# A nanobody against a DUF5615 domain protein

The starting design is a nanobody (VHH) modelled on a DUF5615 domain-containing protein from Halobacteriaceae. Its framework and all three CDRs gather around a tryptophan in a target loop, while CDR3 extends across a neighbouring hydrophobic patch. Every structure and binding outcome described here comes from computation, not experiment.

Target sequence: MVSSDMPPSEEAREIFTDLGYEVTGDAENSFRAAREWKEIDVLAVTDDVRTDEGDRMRCFVTWNDHVDRLERVLAAEEHGAEWAVIGVAEDGDYEVARAPPTA

Starting binder sequence: QWQLVESGGGLVQAGGSLRLSCTASGFTVSDYVMGWYRQTAGNEREWVAFITSDGSIYYADSVKGRFTISRDNAKNTVYLQMNSLKPEDTAVYYCATYPWTPLAFLKNDYYWGQGTPVTVSS

Numbering is sequential along each chain, with no antibody scheme applied. Binder V33, W47, F50, T52, Y58, Y98 and F105 surround target W37, and binder Y37, N108 and Y110 hydrogen-bond to target E36. Each step edits the incumbent, the best design so far, and an edit is carried forward only if the variant scores above it.

## The CDR1 edge and the contacts around the tryptophan loop

Step 1. What does D31A do in CDR1, where the aspartate only grazes target P101?

Result: The variant scores level with the incumbent, so D31 stays. Alanine brushes target P101 and T102, and the acidic group appears to contribute little here.

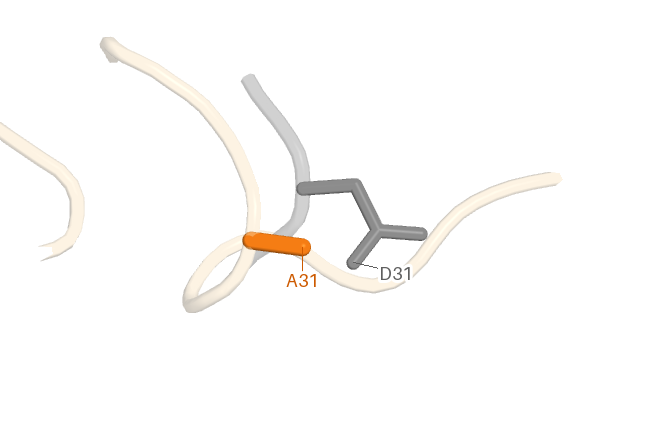
D31A is shown with the old side chain gray and the new one orange; target residues, blue in other close-ups, are too distant to be drawn. Only one of the repeated predictions is pictured each time, with dashes for its possible hydrogen bonds; the text counts only contacts that most of the models share.

Step 2. Binder L106 in CDR3 rests on target I86 and V96 and makes a backbone hydrogen bond to target Y21. How does L106V fare?

Result: It scores below the incumbent, and no reliable binding arrangement emerges. Valine is shorter and branches next to the backbone, so it may fit these strand residues less well.

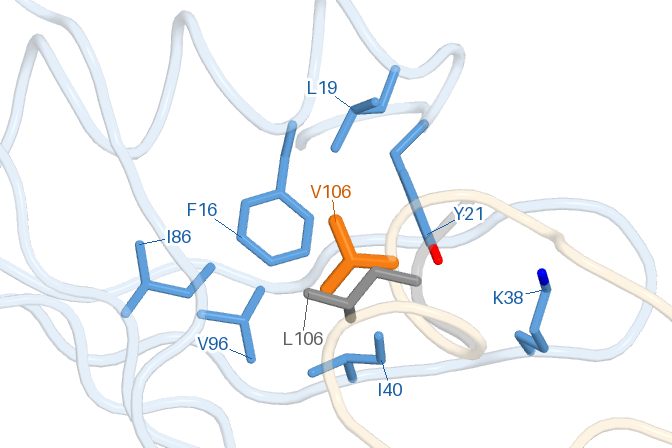
L106V is shown among target F16, L19, Y21, I86 and V96.

Step 3. What follows from N108E, when this CDR3 asparagine lies against target R35 and hydrogen-bonds to target E36 and K38?

Result: The variant is a poorer predicted binder, with an uncertain placement. An amide can both donate and accept hydrogen bonds, whereas glutamate only accepts them and probably repels target E36.

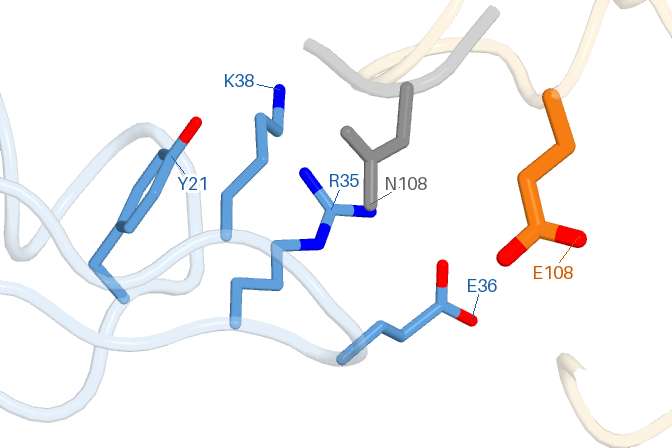
N108E, laid onto the incumbent's pose, is shown with target Y21, R35, E36 and K38.

Step 4. Binder T52 in CDR2 touches target W37 and E82. What happens with T52E?

Result: It scores below the incumbent, and the complex is not modelled with confidence. A longer, negative side chain may crowd the tryptophan and be repelled by the glutamate.

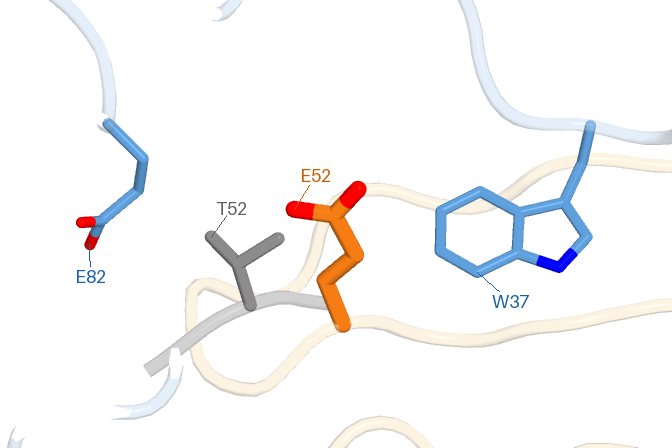
T52E appears beside target W37 and E82.

Step 5. How does the design respond to Y58P, which replaces a CDR2 tyrosine lying against target W37?

Result: The two score about the same, and Y58 is retained. Proline still contacts the tryptophan, although binder Y110 loses its hydrogen bond to target E36. An aromatic ring seems dispensable at this position.

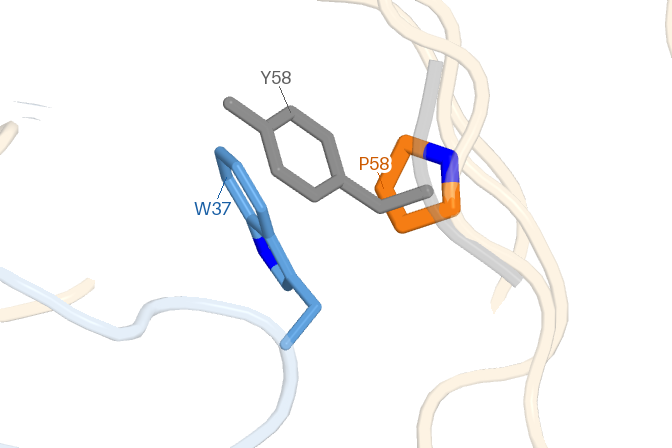
Y58P is drawn next to target W37.

Step 6. Binder K107 leans on target L19 and makes a backbone hydrogen bond to target R35. What comes of K107L?

Result: This is a poorer predicted binder, without a dependable pose. Leucine might seem a natural partner for L19, but lysine's slender, flexible chain may supply that contact while leaving its charged tip in water.

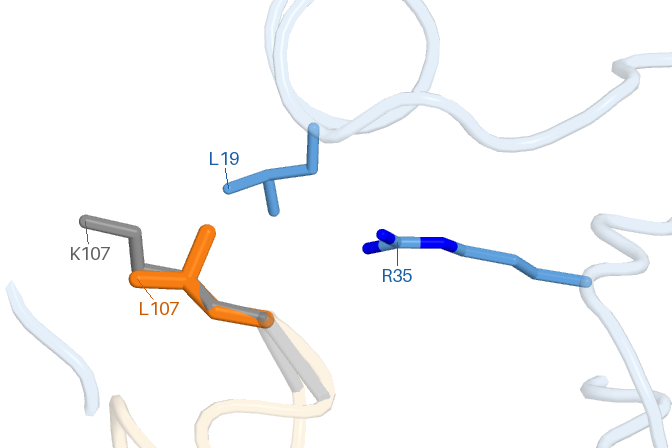
K107L is shown with target L19 and R35.

## The CDR1 and CDR2 rim

Step 7. What does D31N do to the aspartate that lightly touches target P101?

Result: The variant scores above the incumbent, and D31N is carried forward. Asparagine makes the same marginal contact, so the contacts do not explain the gain. Charge removal alone is an unlikely reason, since alanine makes no difference.

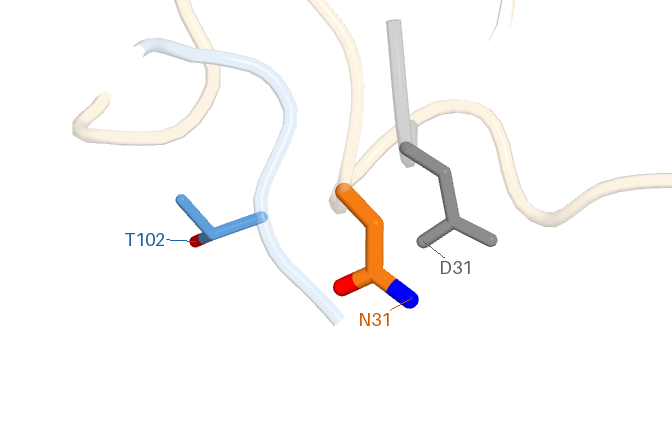
D31N appears near target T102.

Step 8. Binder Y32 sits against target P101. How does Y32W compare?

Result: It scores below the incumbent. Tryptophan only skims the proline, which suggests that the larger ring cannot settle where tyrosine does.

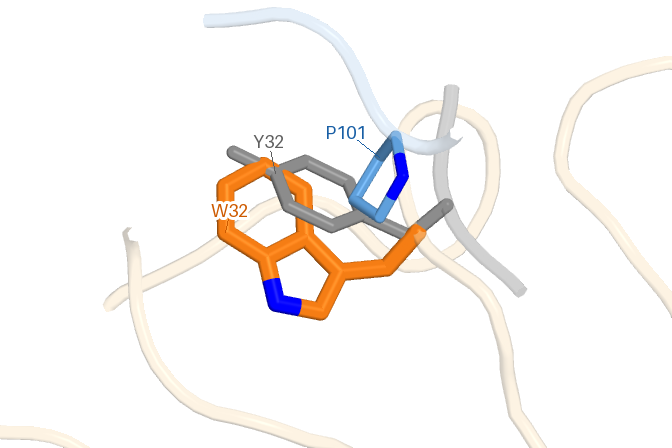
Y32W is drawn beside target P101.

Step 9. What about S56T, at a CDR2 serine with no lasting target contact?

Result: The edit gives a poorer predicted binder. Threonine makes no lasting contact either, so the interface offers no direct explanation. Its extra methyl group might alter the CDR2 turn.

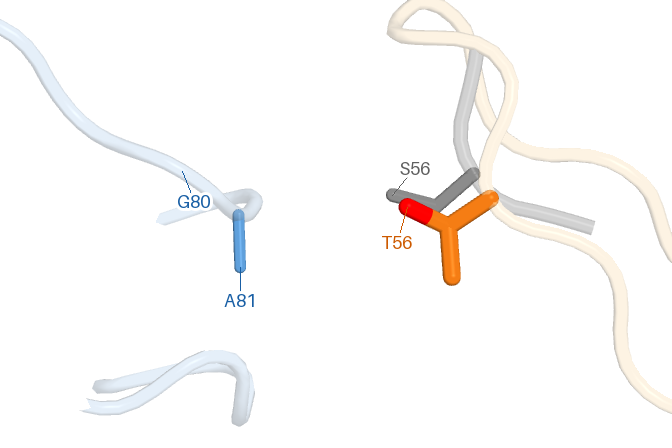
S56T is shown with target G80 and A81.

## The hydrophobic patch and the tryptophan's flank

Step 10. Binder L106 contacts target I86 and V96, with a backbone hydrogen bond to target Y21. What happens when L106I swaps in its isomer?

Result: The variant scores below the incumbent and cannot be placed reliably. Size and hydrophobicity hardly change, so shape is the likely issue: isoleucine, like valine, branches next to the backbone.

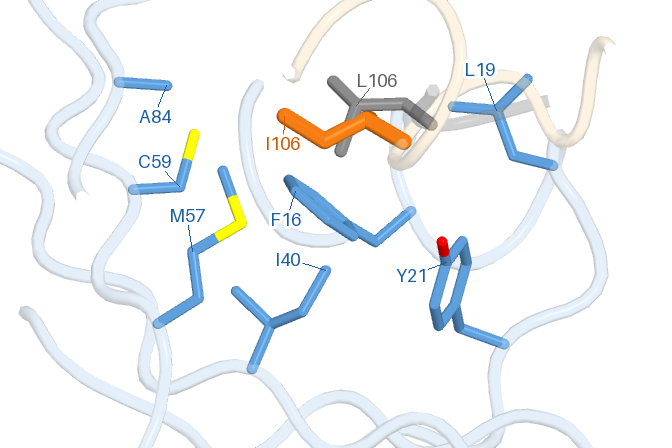
L106I appears among target F16, L19, Y21, I40, M57, C59 and A84.

Step 11. How does Y58V fare in place of the tyrosine that flanks target W37?

Result: It is a poorer predicted binder, and its pose is uncertain. Because proline is tolerated, loss of the aromatic ring cannot be the whole reason. Valine's branched shape may meet the tryptophan less well than either ring.

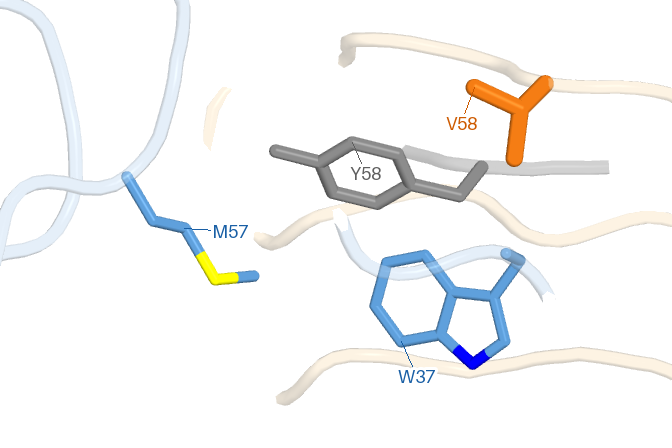
Y58V is drawn with target W37 and M57.

Step 12. Binder P102 in CDR3 rests on target V96. What does P102I change?

Result: The design scores below the incumbent. Isoleucine reaches target A84 and A99 as well as V96, but binder F105 loses contact with target P100, and binder L106 with target I86 and V96. Replacing the rigid proline probably shifts the loop at its neighbours' expense.

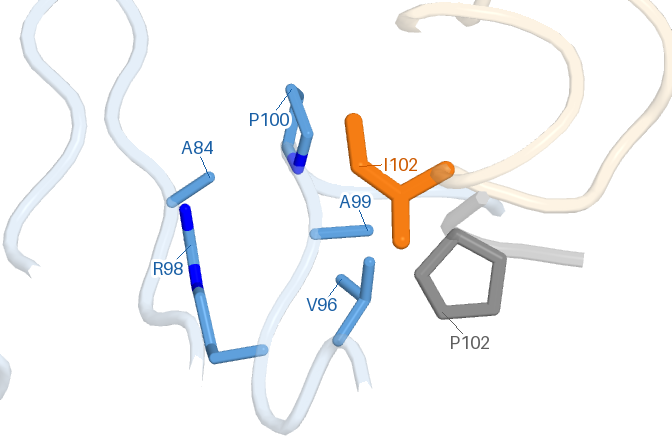
P102I is shown with target A84, V96, R98, A99 and P100.

Step 13. What if P102D instead puts an acid where the proline meets target V96?

Result: This too scores below the incumbent, with no trustworthy pose. Aspartate gives up proline's backbone restraint, as isoleucine does, and its charge is probably ill suited to the valine surface.

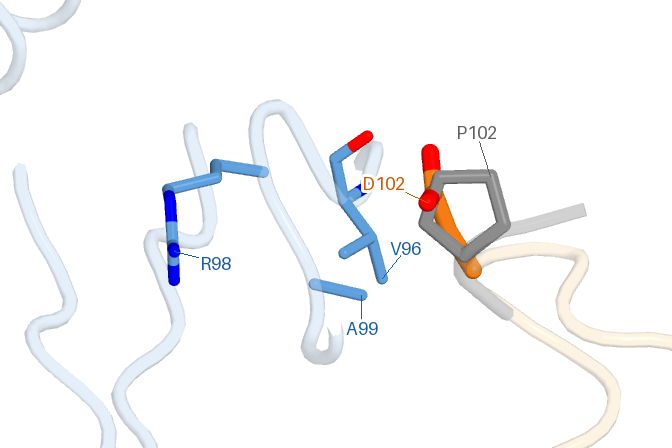
P102D appears beside target V96, R98 and A99.

## Along CDR3

Step 14. In the incumbent, binder Y110 hydrogen-bonds to target W37. What is the effect of Y110L?

Result: The variant is a better predicted binder, so Y110L joins D31N. Leucine has no persistent target contact. Elsewhere, binder V33 gains contact with target P100, while binder F105 loses target M57. The hydrogen bond appears expendable, and the benefit may come indirectly from how the loops settle.

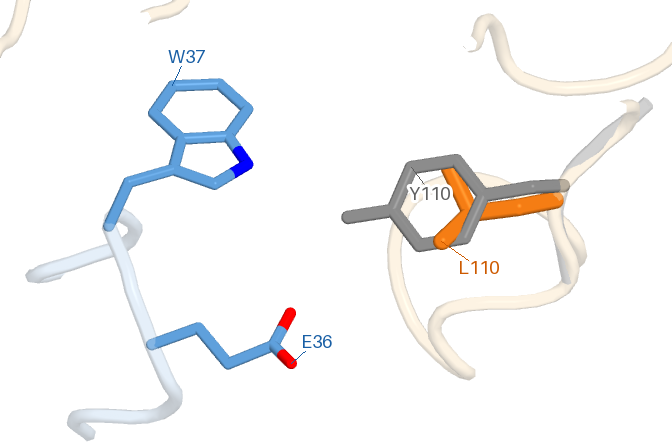
Y110L is drawn with target E36 and W37.

Step 15. Binder F105 nestles among target W37, K38, A99 and P100, with a backbone hydrogen bond to K38. How does F105W fare?

Result: It scores far below the incumbent. Tryptophan keeps the backbone bond and adds target I40, M57 and A84, but loses target W37. Binder L106 picks up target L19 and Y21, while binder V33 and P102 lose target P100 and A99, respectively. The bulkier ring probably reseats CDR3 in a way that its added contacts cannot repay.

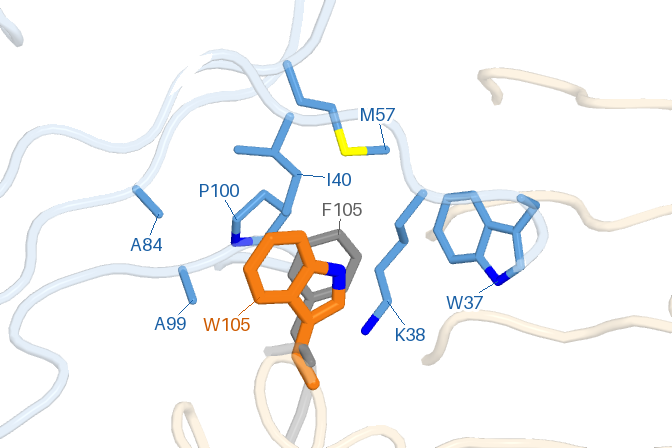
F105W is shown among target W37, K38, I40, M57, A84, A99 and P100.

Step 16. What happens when L103D replaces a leucine lying against target V96?

Result: The variant scores above the incumbent, and L103D is kept. Aspartate only brushes V96. Binder V33 and P102 lose their contacts with target P100 and A99, and binder K107 loses its backbone bond to target R35. These losses do not explain the gain, though a partly exposed position might suit a polar residue.

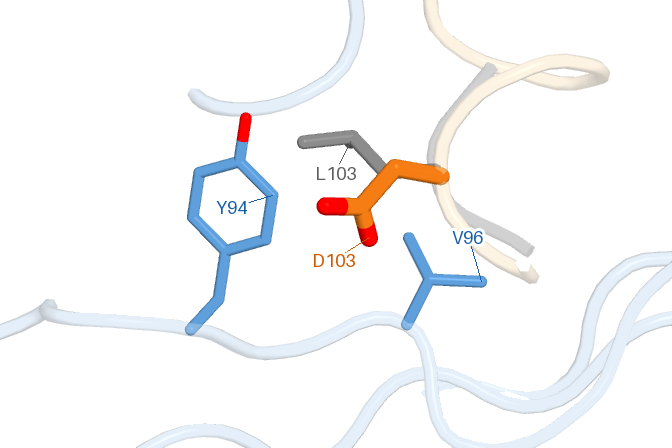
L103D appears near target Y94 and V96.

Step 17. Binder W100 makes only glancing contact with target P101. What does W100P do?

Result: It yields a better predicted binder and is carried forward. The new proline touches target P101 just as lightly. The edit may help by stiffening CDR3 or by removing a large ring that does little at the interface.

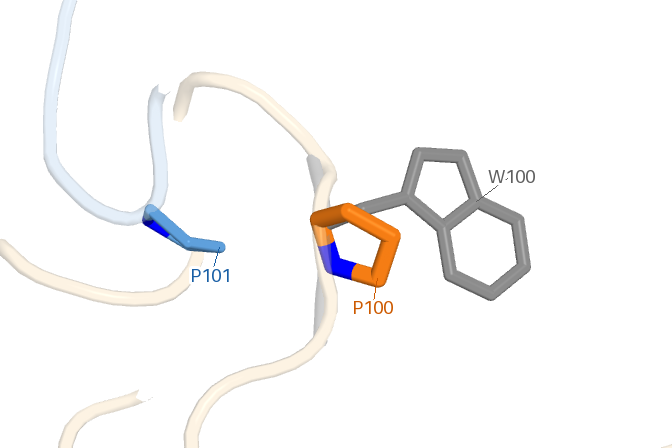
The binder edit W100P is drawn beside target P101.

Step 18. Binder L106 now lies against target F16, I86 and V96 and keeps its backbone bond to target Y21. How does L106N compare?

Result: It is a far poorer predicted binder, with no reliable placement. Asparagine branches at the same point as leucine, but its polar amide is probably costly to bury among hydrophobic residues.

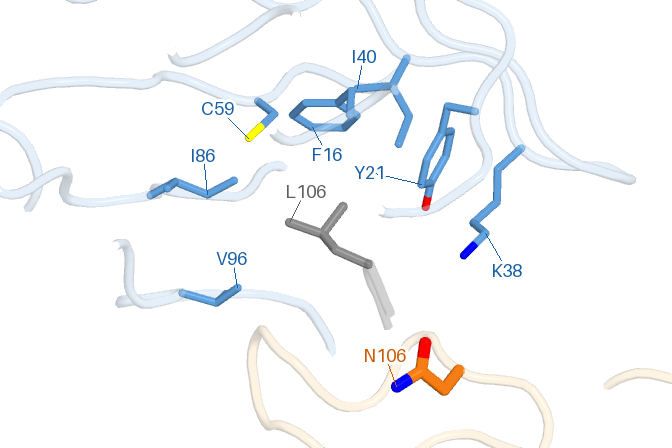
L106N, laid onto the incumbent's pose, is shown with target F16, Y21, I40, I86 and V96.

## The whole interface

The best design overall carries D31N, W100P, L103D and Y110L, and it scores far above the start. Its interface is modelled with confidence, and in it binder N31 rests on target A103 and binder D103 on target V96.

Final binder sequence: QWQLVESGGGLVQAGGSLRLSCTASGFTVSNYVMGWYRQTAGNEREWVAFITSDGSIYYADSVKGRFTISRDNAKNTVYLQMNSLKPEDTAVYYCATYPPTPDAFLKNDLYWGQGTPVTVSS

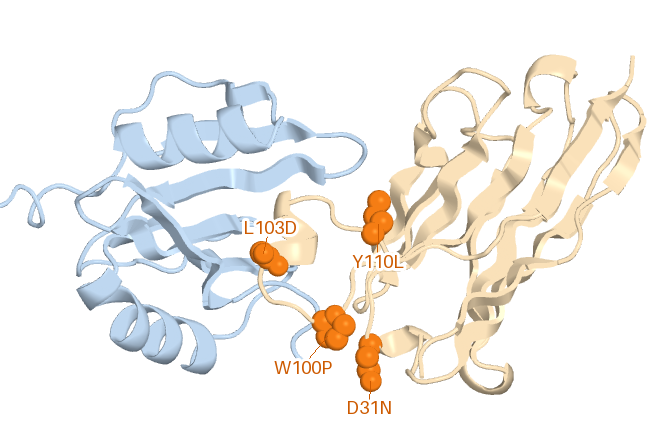
The final complex is shown with the target pale blue, the binder pale orange and the side chains that differ from the start as orange spheres.

What does this target want from a binder? The predictions favor a largely aromatic enclosure for target W37, built from binder V33, W47, F50, T52, Y58, Y98 and F105. Neutral polar side chains serve the nearby charges: binder Y37 hydrogen-bonds to target E36, binder N108 to target E36 and K38, and binder S53 to target E82. Several of these positions are never varied, so their roles rest on modelled contacts alone.

In the binder's CDR3, the favored residues are proline at 102, phenylalanine at 105, leucine at 106 and lysine at 107. Position 106 appears to need both leucine's shape and its hydrophobicity to fit target F16, I86 and V96. The gains lie around this core, with asparagine at 31, proline at 100, aspartate at 103 and leucine at 110.

The predictions disfavor glutamate at binder positions 52 and 108, both beside target acids, and tryptophan in place of the smaller rings at 32 and 105. They also disfavor leucine at 107 and the side chains branching next to the backbone that are tried at 56, 58, 102 and 106. On this surface, preserving the fit of the core appears to matter more to predicted binding than adding contacts.